Designing a minibinder against a Vibrionaceae phage tail assembly chaperone-like protein

The target was a phage tail assembly chaperone-like domain-containing protein from Vibrionaceae.

Its sequence, possibly a single domain: MHAMVWDSVRLKRDSLISATDWTQMPDAPLTPEKKAEFTAYRQALRDIPQTYDNPDDIVWPTKPTI

The starting 86-residue minibinder: MSPVEIFEFLLKKLGREEAARKILEAMIRVAKKKRPERYAKMFAQMYRNNTPEELEKLIIQVVENGSKESAEIFAEAVEEVAKENQ

The two are predicted to dock like this:
Amino acid sequence: MHAMVWDSVRLKRDSLISATDWTQMPDAPLTPEKKAEFTAYRQALRDIPQTYDNPDDIVWPTKPTI
Amino acid sequence: MSPVEIFEFLLKKLGREEAARKILEAMIRVAKKKRPERYAKMFAQMYRNNTPEELEKLIIQVVENGSKESAEIFAEAVEEVAKENQ
């Protein structure tokens, strides 16, 4: 039960990270400040399994605006 | 007409979402023909991972914060779309 919920969390996390891969490319059309915002967002996503014991408590990071 | 003026014309003629979609699609095509593969990959990811409403903002970011190469790709792309939609 918990394992299936965490599998769903990891799939969502990976999807959200993947959707912002372009922001980390050298030629991404972003200011350094905006690029740093996306880097922090991606790290917050990666840290979710270490931040929460109960997946029902997850507060998903907010994606930076363009 | 400058590339930015063509962009503004297309937004008005086709509607903002349709123009942005066509221009970014054209940017992908232009990048594949004339530039390193990373540009086409980048623009394709931008196209796939953002809403139609966001695509115009992304094109503006290319104009304002993009590399010289990206600006050249944008310039060629708006010319292509304008030609297709005379």
């Amino acid at each position: 039960m918990h394992a299936m919920v965490w599998d769903s969390v990891r799939l969502k996390r990976d999807s959200l990270i993947s959707a912002t891969d372009w922001t980390q490319m050298p030629d991404a059309p972003l200011t350094p400040e905006k690029k740093a915002e996306f880097t922090a967002y991606r790290q917050a996503l990666r840290d979710i399994p270490q931040t929460y014991d109960n997946p029902d408590d997850i507060v998903w990071p907010t994606k930076p605006t363009i | 007409m400058s590339p930015v003026e063509i962009f503004e014309f297309l937004l008005k003629k086709l509607g903002r979402e349709e123009a942005a979609r066509k221009i970014l699609e054209a940017m992908i095509r232009v990048a594949k023909k004339k530039r390193p593969e990373r540009y086409a990959k980048m623009f394709a990811q931008m196209y796939r991972n953002n809403t139609p409403e966001e695509l115009e903002k992304l094109i503006i970011q290319v104009v304002e914060n993009g590399s010289k190469e990206s600006a050249e790709i944008f310039a060629e792309a708006v010319e292509e779309v304008a030609k297709e939609n005379q």

Every structure and binding outcome here was predicted by computation, and none was measured.

1. The first design gave the binder serine in place of Asn50 and lysine in place of Leu58. Asn50 had grazed the target's Trp22 and Lys63, while Leu58, in helix 4, rested against its Trp22 and Ile66. Once these swaps were introduced, the predicted interaction weakened sharply relative to the start. No reliable complex emerged, perhaps because a charged lysine suited that greasy patch poorly.

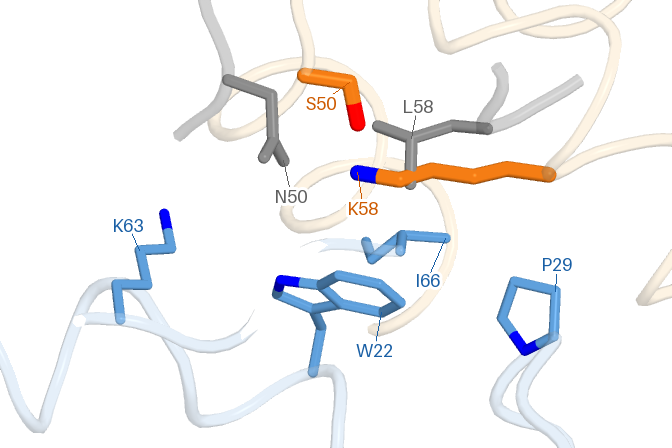
Binder Lys58 and Ser50 near target Trp22, Pro29, Lys63 and Ile66, with old side chains gray, new ones orange and target residues blue. Dashes in these pictures mark polar contacts in a single prediction; the discussion ignores those that don't recur across predictions.

2. Next, helix 3 received serine in place of Arg38 and phenylalanine in place of Met46. Arg38 had formed a salt bridge with target Asp27, and Met46 had lain against target Trp22 and Pro29. The computed verdict was a large regression from the starting design. Phe46 kept methionine's partners, and binder Glu54 paired with target Lys63, but Ser38 made no lasting contact. Either the missing arginine or the stiffer ring could have been responsible.

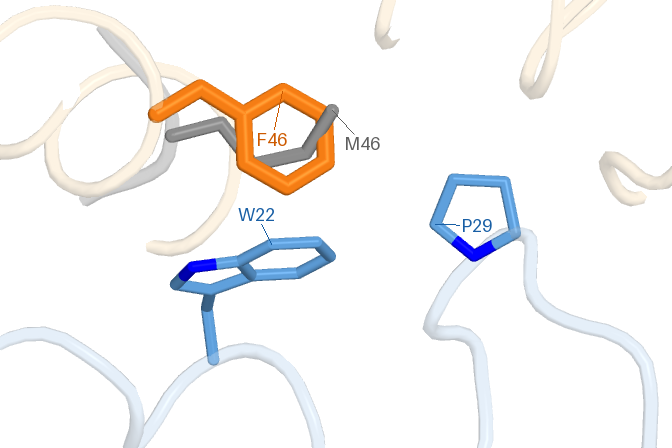
Phenylalanine in place of Met46, beside target Trp22 and Pro29.

3. This design had glutamate in place of Lys33, alanine in place of Met42 and glycine in place of Leu58. Lys33 had no steady partner, Met42 had spanned target Met25, Asp27, Ala28 and Pro29, and Leu58 had covered target Trp22 and Ile66. Per the model, the swaps probably impaired recognition severely. The binder found no convincing placement, plausibly because it had shed nonpolar surface and glycine had loosened helix 4.

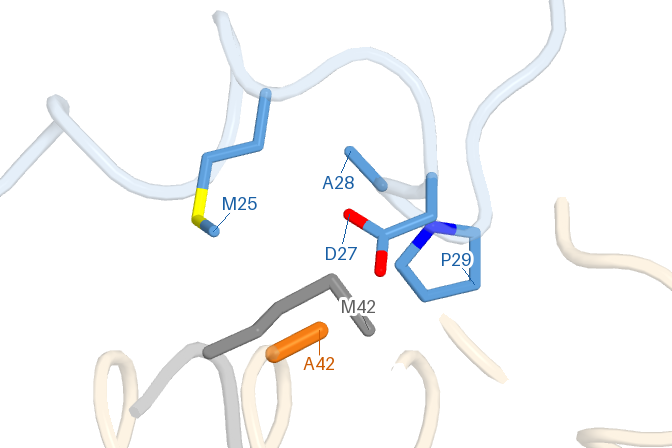
Alanine in place of Met42, beside target Met25, Asp27, Ala28 and Pro29.

4. Then came glutamate in place of Arg38, lysine in place of Leu58 and leucine in place of Asn65. On the target, Arg38 had paired with Asp27, Leu58 had met Trp22 and Ile66, and Asn65 had brushed Pro29, Leu30 and Thr31. This variant was predicted to bind far worse, with no dependable arrangement. Glutamate may have repelled target Asp27, while lysine again brought charge to a hydrophobic spot.

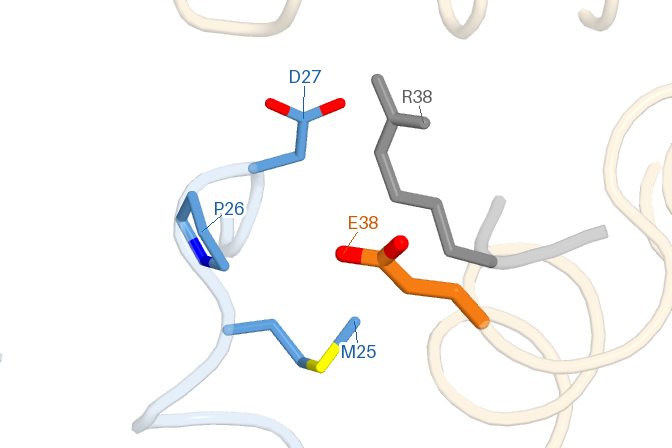
Glutamate in place of Arg38, near target Met25, Pro26 and Asp27.

5. Helix 3 took histidine in place of Met42 and phenylalanine in place of Gln45. Met42 had lain along the target loop around Asp27, and Gln45 had touched target Trp22 and hydrogen-bonded to its backbone. Relative to the start, the pair was predicted to be highly detrimental to binding. The complex was too uncertain to read, but phenylalanine's side chain cannot make that bond, and histidine is a poor mimic of flexible, oily methionine.

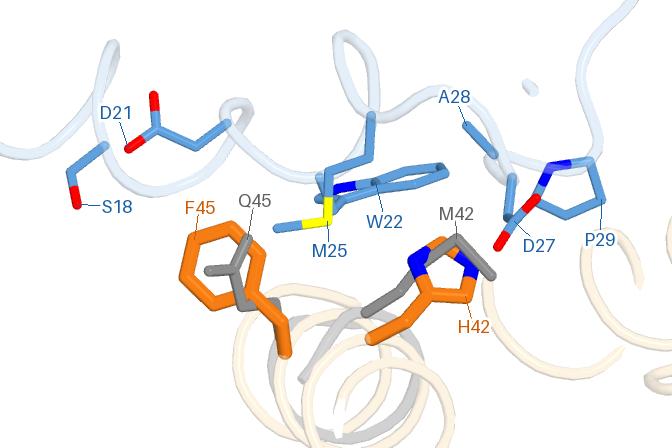
The His42 and Phe45 swaps, with target residues including Trp22, Met25 and Pro29.

6. The same helix received serine in place of Arg38 and arginine in place of both Gln45 and Asn49. Their target partners had been Asp27, Trp22 and Ala19, respectively. This variant's modelled engagement faded drastically. No trustworthy pose remained, possibly because the salt bridge was removed just as long, charged side chains crowded the contact face.

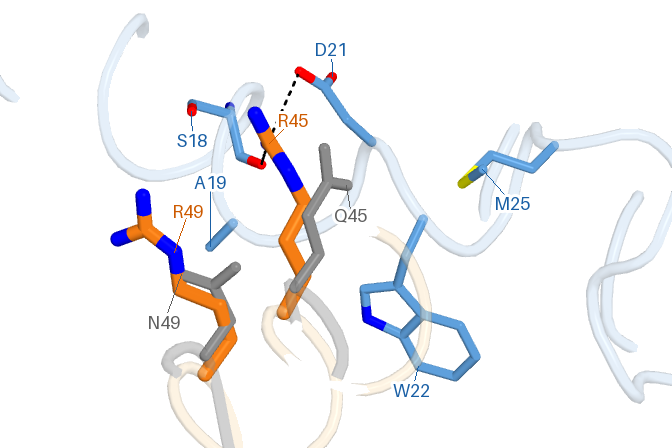
The Arg45 and Arg49 swaps, with target residues including Ala19, Asp21 and Trp22.

7. This design carried glutamine in place of Tyr39, which had leaned on target Asp27, and tryptophan in place of Gly66, a loop residue skimming target Pro29. Once both were introduced, the predicted interaction weakened greatly. Gln39 hydrogen-bonded to Asp27 and Trp66 settled on Pro29, but binder Met42 lost that proline, and binder Glu69 came close to Asp27. The bulky ring may have shifted the fit, bringing like charges together.

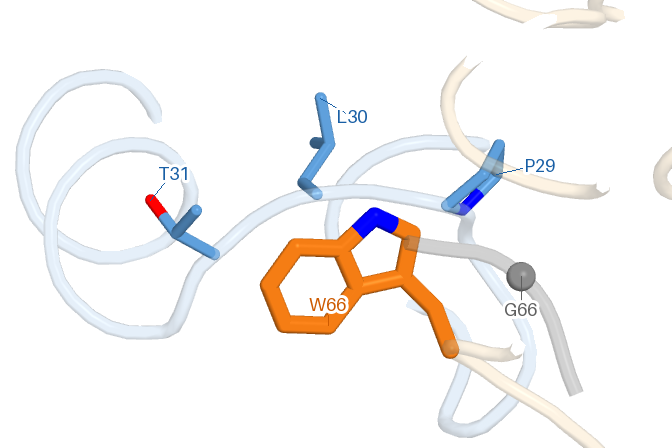
Tryptophan in place of Gly66, near target Pro29, Leu30 and Thr31.

8. Next were arginine in place of Tyr39, tryptophan in place of Leu58 and lysine in place of Val62. On the target, Tyr39 had contacted Asp27, Leu58 had contacted Trp22 and Ile66, and Val62 had sat against Pro29. The prediction was a steep regression from the start, still the best design so far. No clear binding mode appeared, and added bulk and charge on helix 4's nonpolar face were plausible causes.

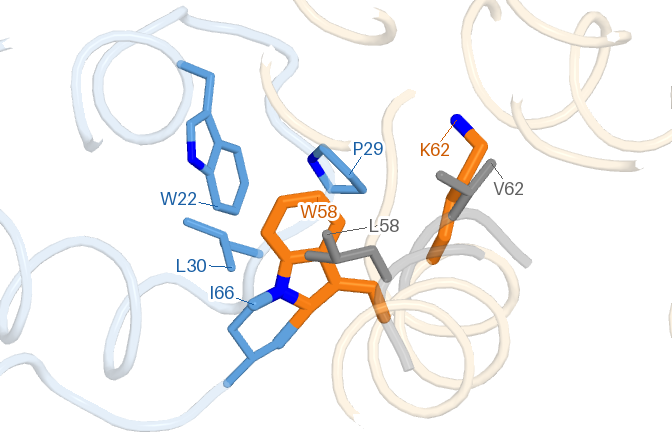
The Trp58 and Lys62 swaps, with target Trp22, Pro29, Leu30 and Ile66.

9. Helix 4 received asparagine in place of Gln61, which had touched target Pro29, and proline in place of Val63, which had no regular target contact. Per the model, these swaps probably enhanced recognition, and both were carried forward. Neither new residue held the target steadily. Elsewhere, binder Glu54 and Lys57 reached target Ile66 and binder Ser67 reached target Asp27, while binder Met42 left target Pro29. Proline disrupts helical hydrogen bonding and may have reshaped the helix's end, though neither swap was tested alone.

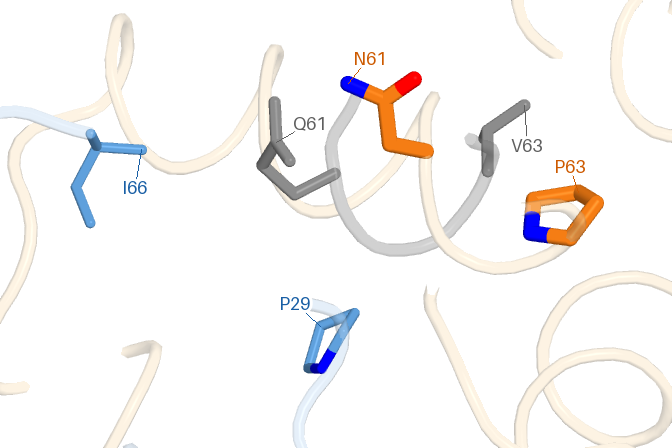
The Asn61 and Pro63 swaps, with target Pro29 and Ile66.

10. Onto that design went phenylalanine in place of Met46 and lysine in place of Glu54. Met46 had nestled against target Trp22 and Pro29, and Glu54 against target Ile66. For this variant, computed binding was far worse, and the binder's position was unresolved. Phenylalanine had now featured in two large losses, suggesting a poor fit, although Lys54 might also have repelled target Lys63.

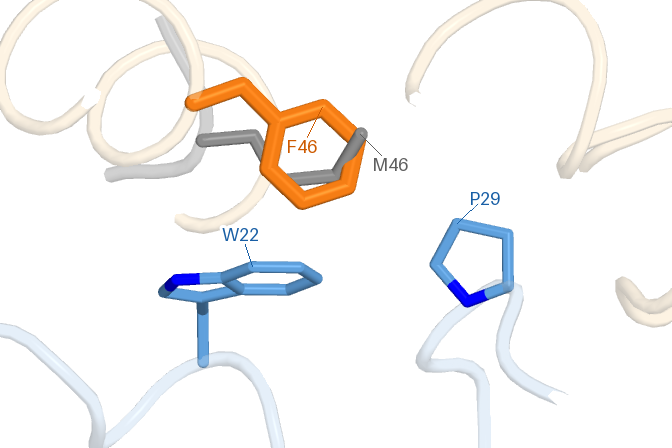
Phenylalanine in place of Met46, with target Trp22 and Pro29.

11. This design had histidine in place of Tyr39, tyrosine in place of Phe43 and serine in place of Gly66. Tyr39 had rested on target Asp27, Phe43 had no stable partner, and Gly66 had grazed target Asp27 through Pro29. Relative to the best design so far, the set was predicted to harm binding. Binder His39, Ser66 and Ser67 hydrogen-bonded to target Asp27, and binder Asn61 to target Pro29. However, Arg38's salt bridge disappeared, a loss that may have outweighed those gains.

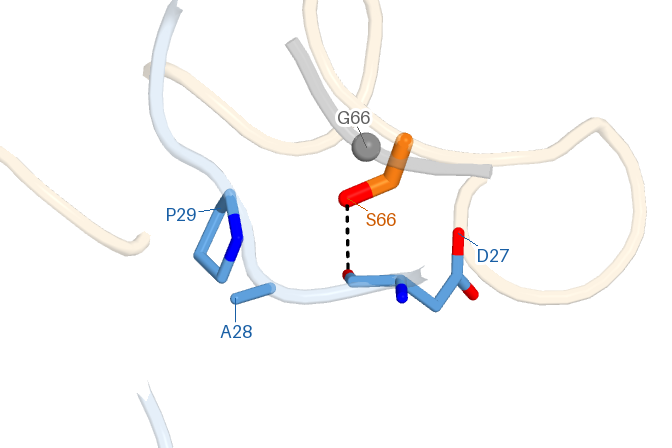
Serine in place of Gly66, beside target Asp27, Ala28 and Pro29.

12. Then came alanine in place of both Pro52 and Leu58, with serine in place of Gly66. Pro52 had made no lasting contact, Leu58 had covered target Trp22 and Ile66, and Gly66 had skimmed the target loop. This variant's predicted engagement intensified, and it became the best design so far. Ala58 only brushed the target, but Ser66 hydrogen-bonded to the backbone of target Asp27 and touched Pro29. Binder Asn61 bonded to that proline's backbone, binder Asn50 met target Trp22, and binder Glu54 formed a salt bridge with target Lys63. The smaller residue at 58 perhaps let helix 4 settle differently, and this time Arg38's bridge survived.

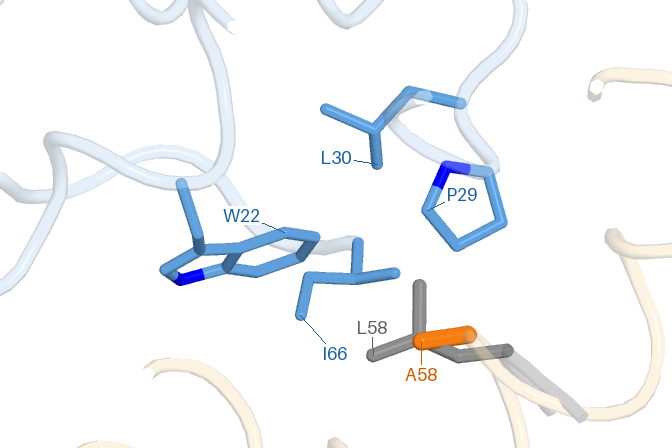
Alanine in place of Leu58, near target Trp22, Pro29, Leu30 and Ile66.

13. The next design added serine in place of Pro36, asparagine in place of Lys57 and alanine in place of Ser70. Pro36 had no steady partner, Lys57 had touched target Ile66, and Ser70 had grazed target Asp27. Once these were introduced, the predicted interaction persisted about unaltered, and they were not kept. Asn57 stayed against Ile66 and hydrogen-bonded to its backbone, while binder Asn61 and Asn65 lost their bonds to target Pro29 and Leu30. Gains and losses seemingly cancelled.

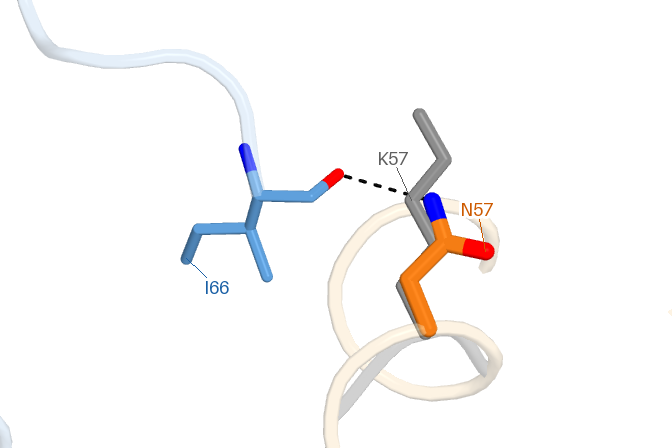
Asparagine in place of Lys57, beside target Ile66.

14. Here the binder took leucine in place of Glu54, serine in place of Ala58 and asparagine in place of Ser70. On the target, Glu54 had engaged Lys63 and Ile66, Ala58 had lightly met Trp22, Pro29 and Ile66, and Ser70 had brushed Asp27. The computed result was a large regression from the best design so far. Leu54 retained Ile66, Ser58 remained marginal and Asn70 hydrogen-bonded to Asp27. The salt bridges from binder positions 38 and 54 both vanished, which probably explained much of the decline.

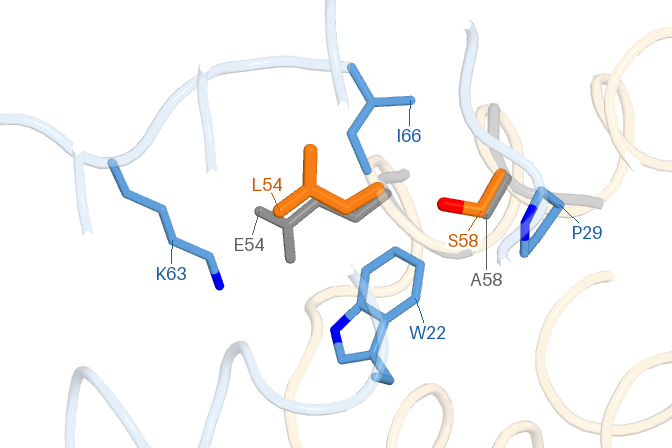
The Leu54 and Ser58 swaps, with target Trp22, Pro29, Lys63 and Ile66.

15. This design put aspartate in place of Pro36, serine in place of Arg38 and lysine in place of Glu69. Only Arg38 had a steady target partner, Asp27. Per the model, the swaps probably impaired recognition. None of the new residues held the target, and binder Asn65 lost its backbone bond with target Leu30. Removal of the salt bridge was the simplest explanation.

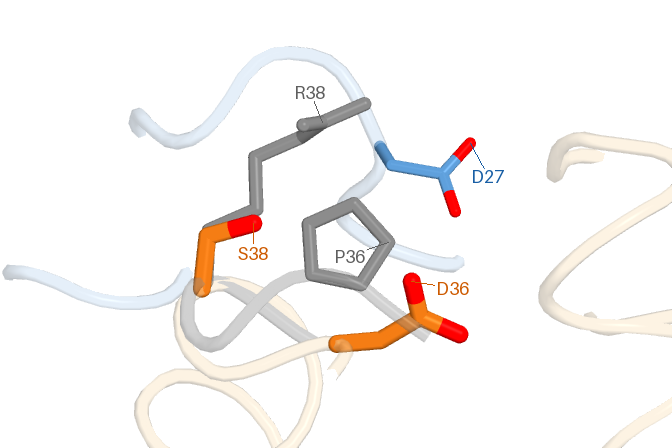
The Ser38 and Asp36 swaps, with target Asp27.

16. Next came methionine in place of Arg38 and glutamine in place of Glu54, the salt-bridge partners of target Asp27 and Lys63. For this variant, modelled binding was worse. Met38 made no persistent contact, and Gln54 kept only target Ile66. Binder Ser67 gained hydrogen bonds to Asp27, while binder Asn65 lost its bond to target Leu30. Because the replacements were broadly similar in size, the result suggested that the charges themselves mattered.

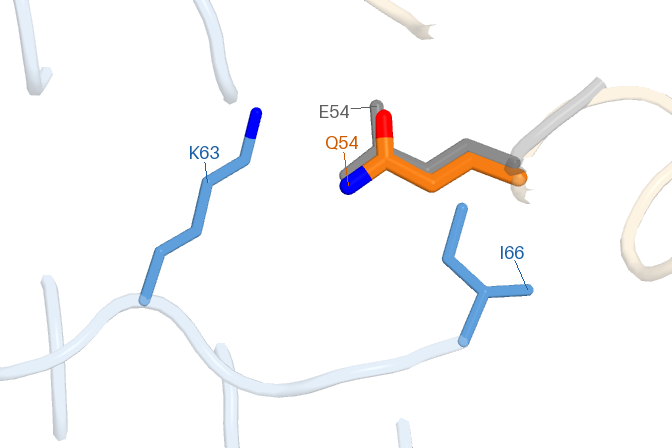
Glutamine in place of Glu54, near target Lys63 and Ile66.

17. The loop after helix 4 received phenylalanine in place of Ser66 and tyrosine in place of Ser67. Ser66 had bonded to target Asp27's backbone and touched Pro29, while Ser67 had just reached Asp27. Relative to the best design so far, the pair was predicted to be strongly detrimental. Tyr67 lay against Asp27, but Phe66 hardly met it, and binder Asn61 and Asn65 lost their hydrogen bonds to the target backbone. The rings probably pushed this region away.

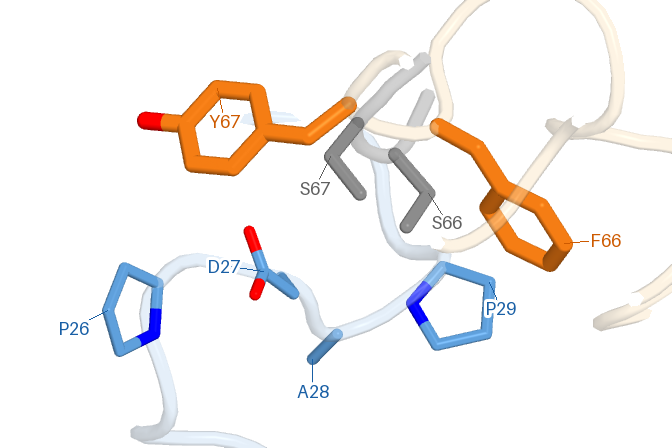
The Phe66 and Tyr67 swaps, with target Pro26, Asp27, Ala28 and Pro29.

18. This design had isoleucine in place of Ala58, which had skimmed target Trp22, Pro29 and Ile66, and histidine in place of Ser67, which had grazed target Asp27. Its predicted engagement faded. Both new side chains made fuller contact with those same partners, yet binder Asn61 and Asn65 again lost their bonds to target Pro29 and Leu30. Extra bulk may have prevented the close approach those bonds needed.

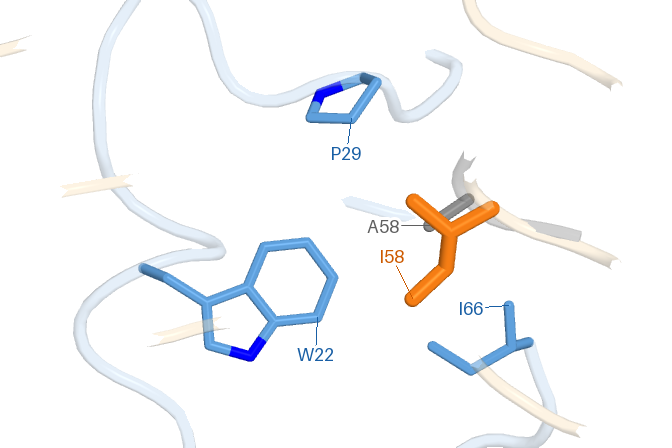
Isoleucine in place of Ala58, against target Trp22, Pro29 and Ile66.

The best design overall was design 12, which had a confidently modelled interface and was predicted to bind better than the start. It carried Asn61 and Pro63 from design 9, together with Ala52, Ala58 and Ser66.

Its sequence: MSPVEIFEFLLKKLGREEAARKILEAMIRVAKKKRPERYAKMFAQMYRNNTAEELEKAIINVPENSSKESAEIFAEAVEEVAKENQ

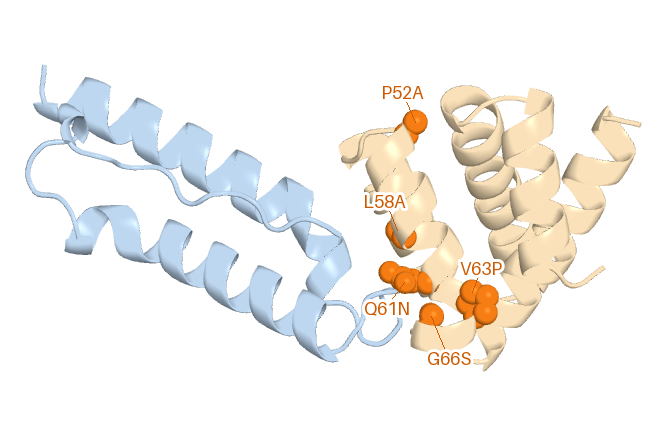
The final complex, with the target pale blue, the binder pale orange and side chains changed from the start as orange spheres.

What did this target want? Swaps always came in groups, so each lesson was an inference. The predictions favored complementary charges, with binder Arg38 facing target Asp27 and binder Glu54 facing target Lys63. Every design that lost the Arg38 bridge fared worse. They also favored nonpolar cover for target Trp22 and the Met25 to Pro29 loop, supplied by the binder's flexible Met42 and Met46 and compact Val62. Around these, the binder hydrogen-bonded to the target's backbone: Gln45 to Trp22, Asn61 to Pro29, Ser66 to Asp27, and Asn65, through its own backbone, to Leu30.

With Pro63 present, the predictions favored the combination of a small alanine at binder position 58 and serine at 66. They disfavored designs with lysine at 58 or 62, rings at 42, 45 or 46, or bulky side chains at 66 and 67. Above all, they favored preserving the salt bridges and backbone hydrogen bonds over adding contact at their expense.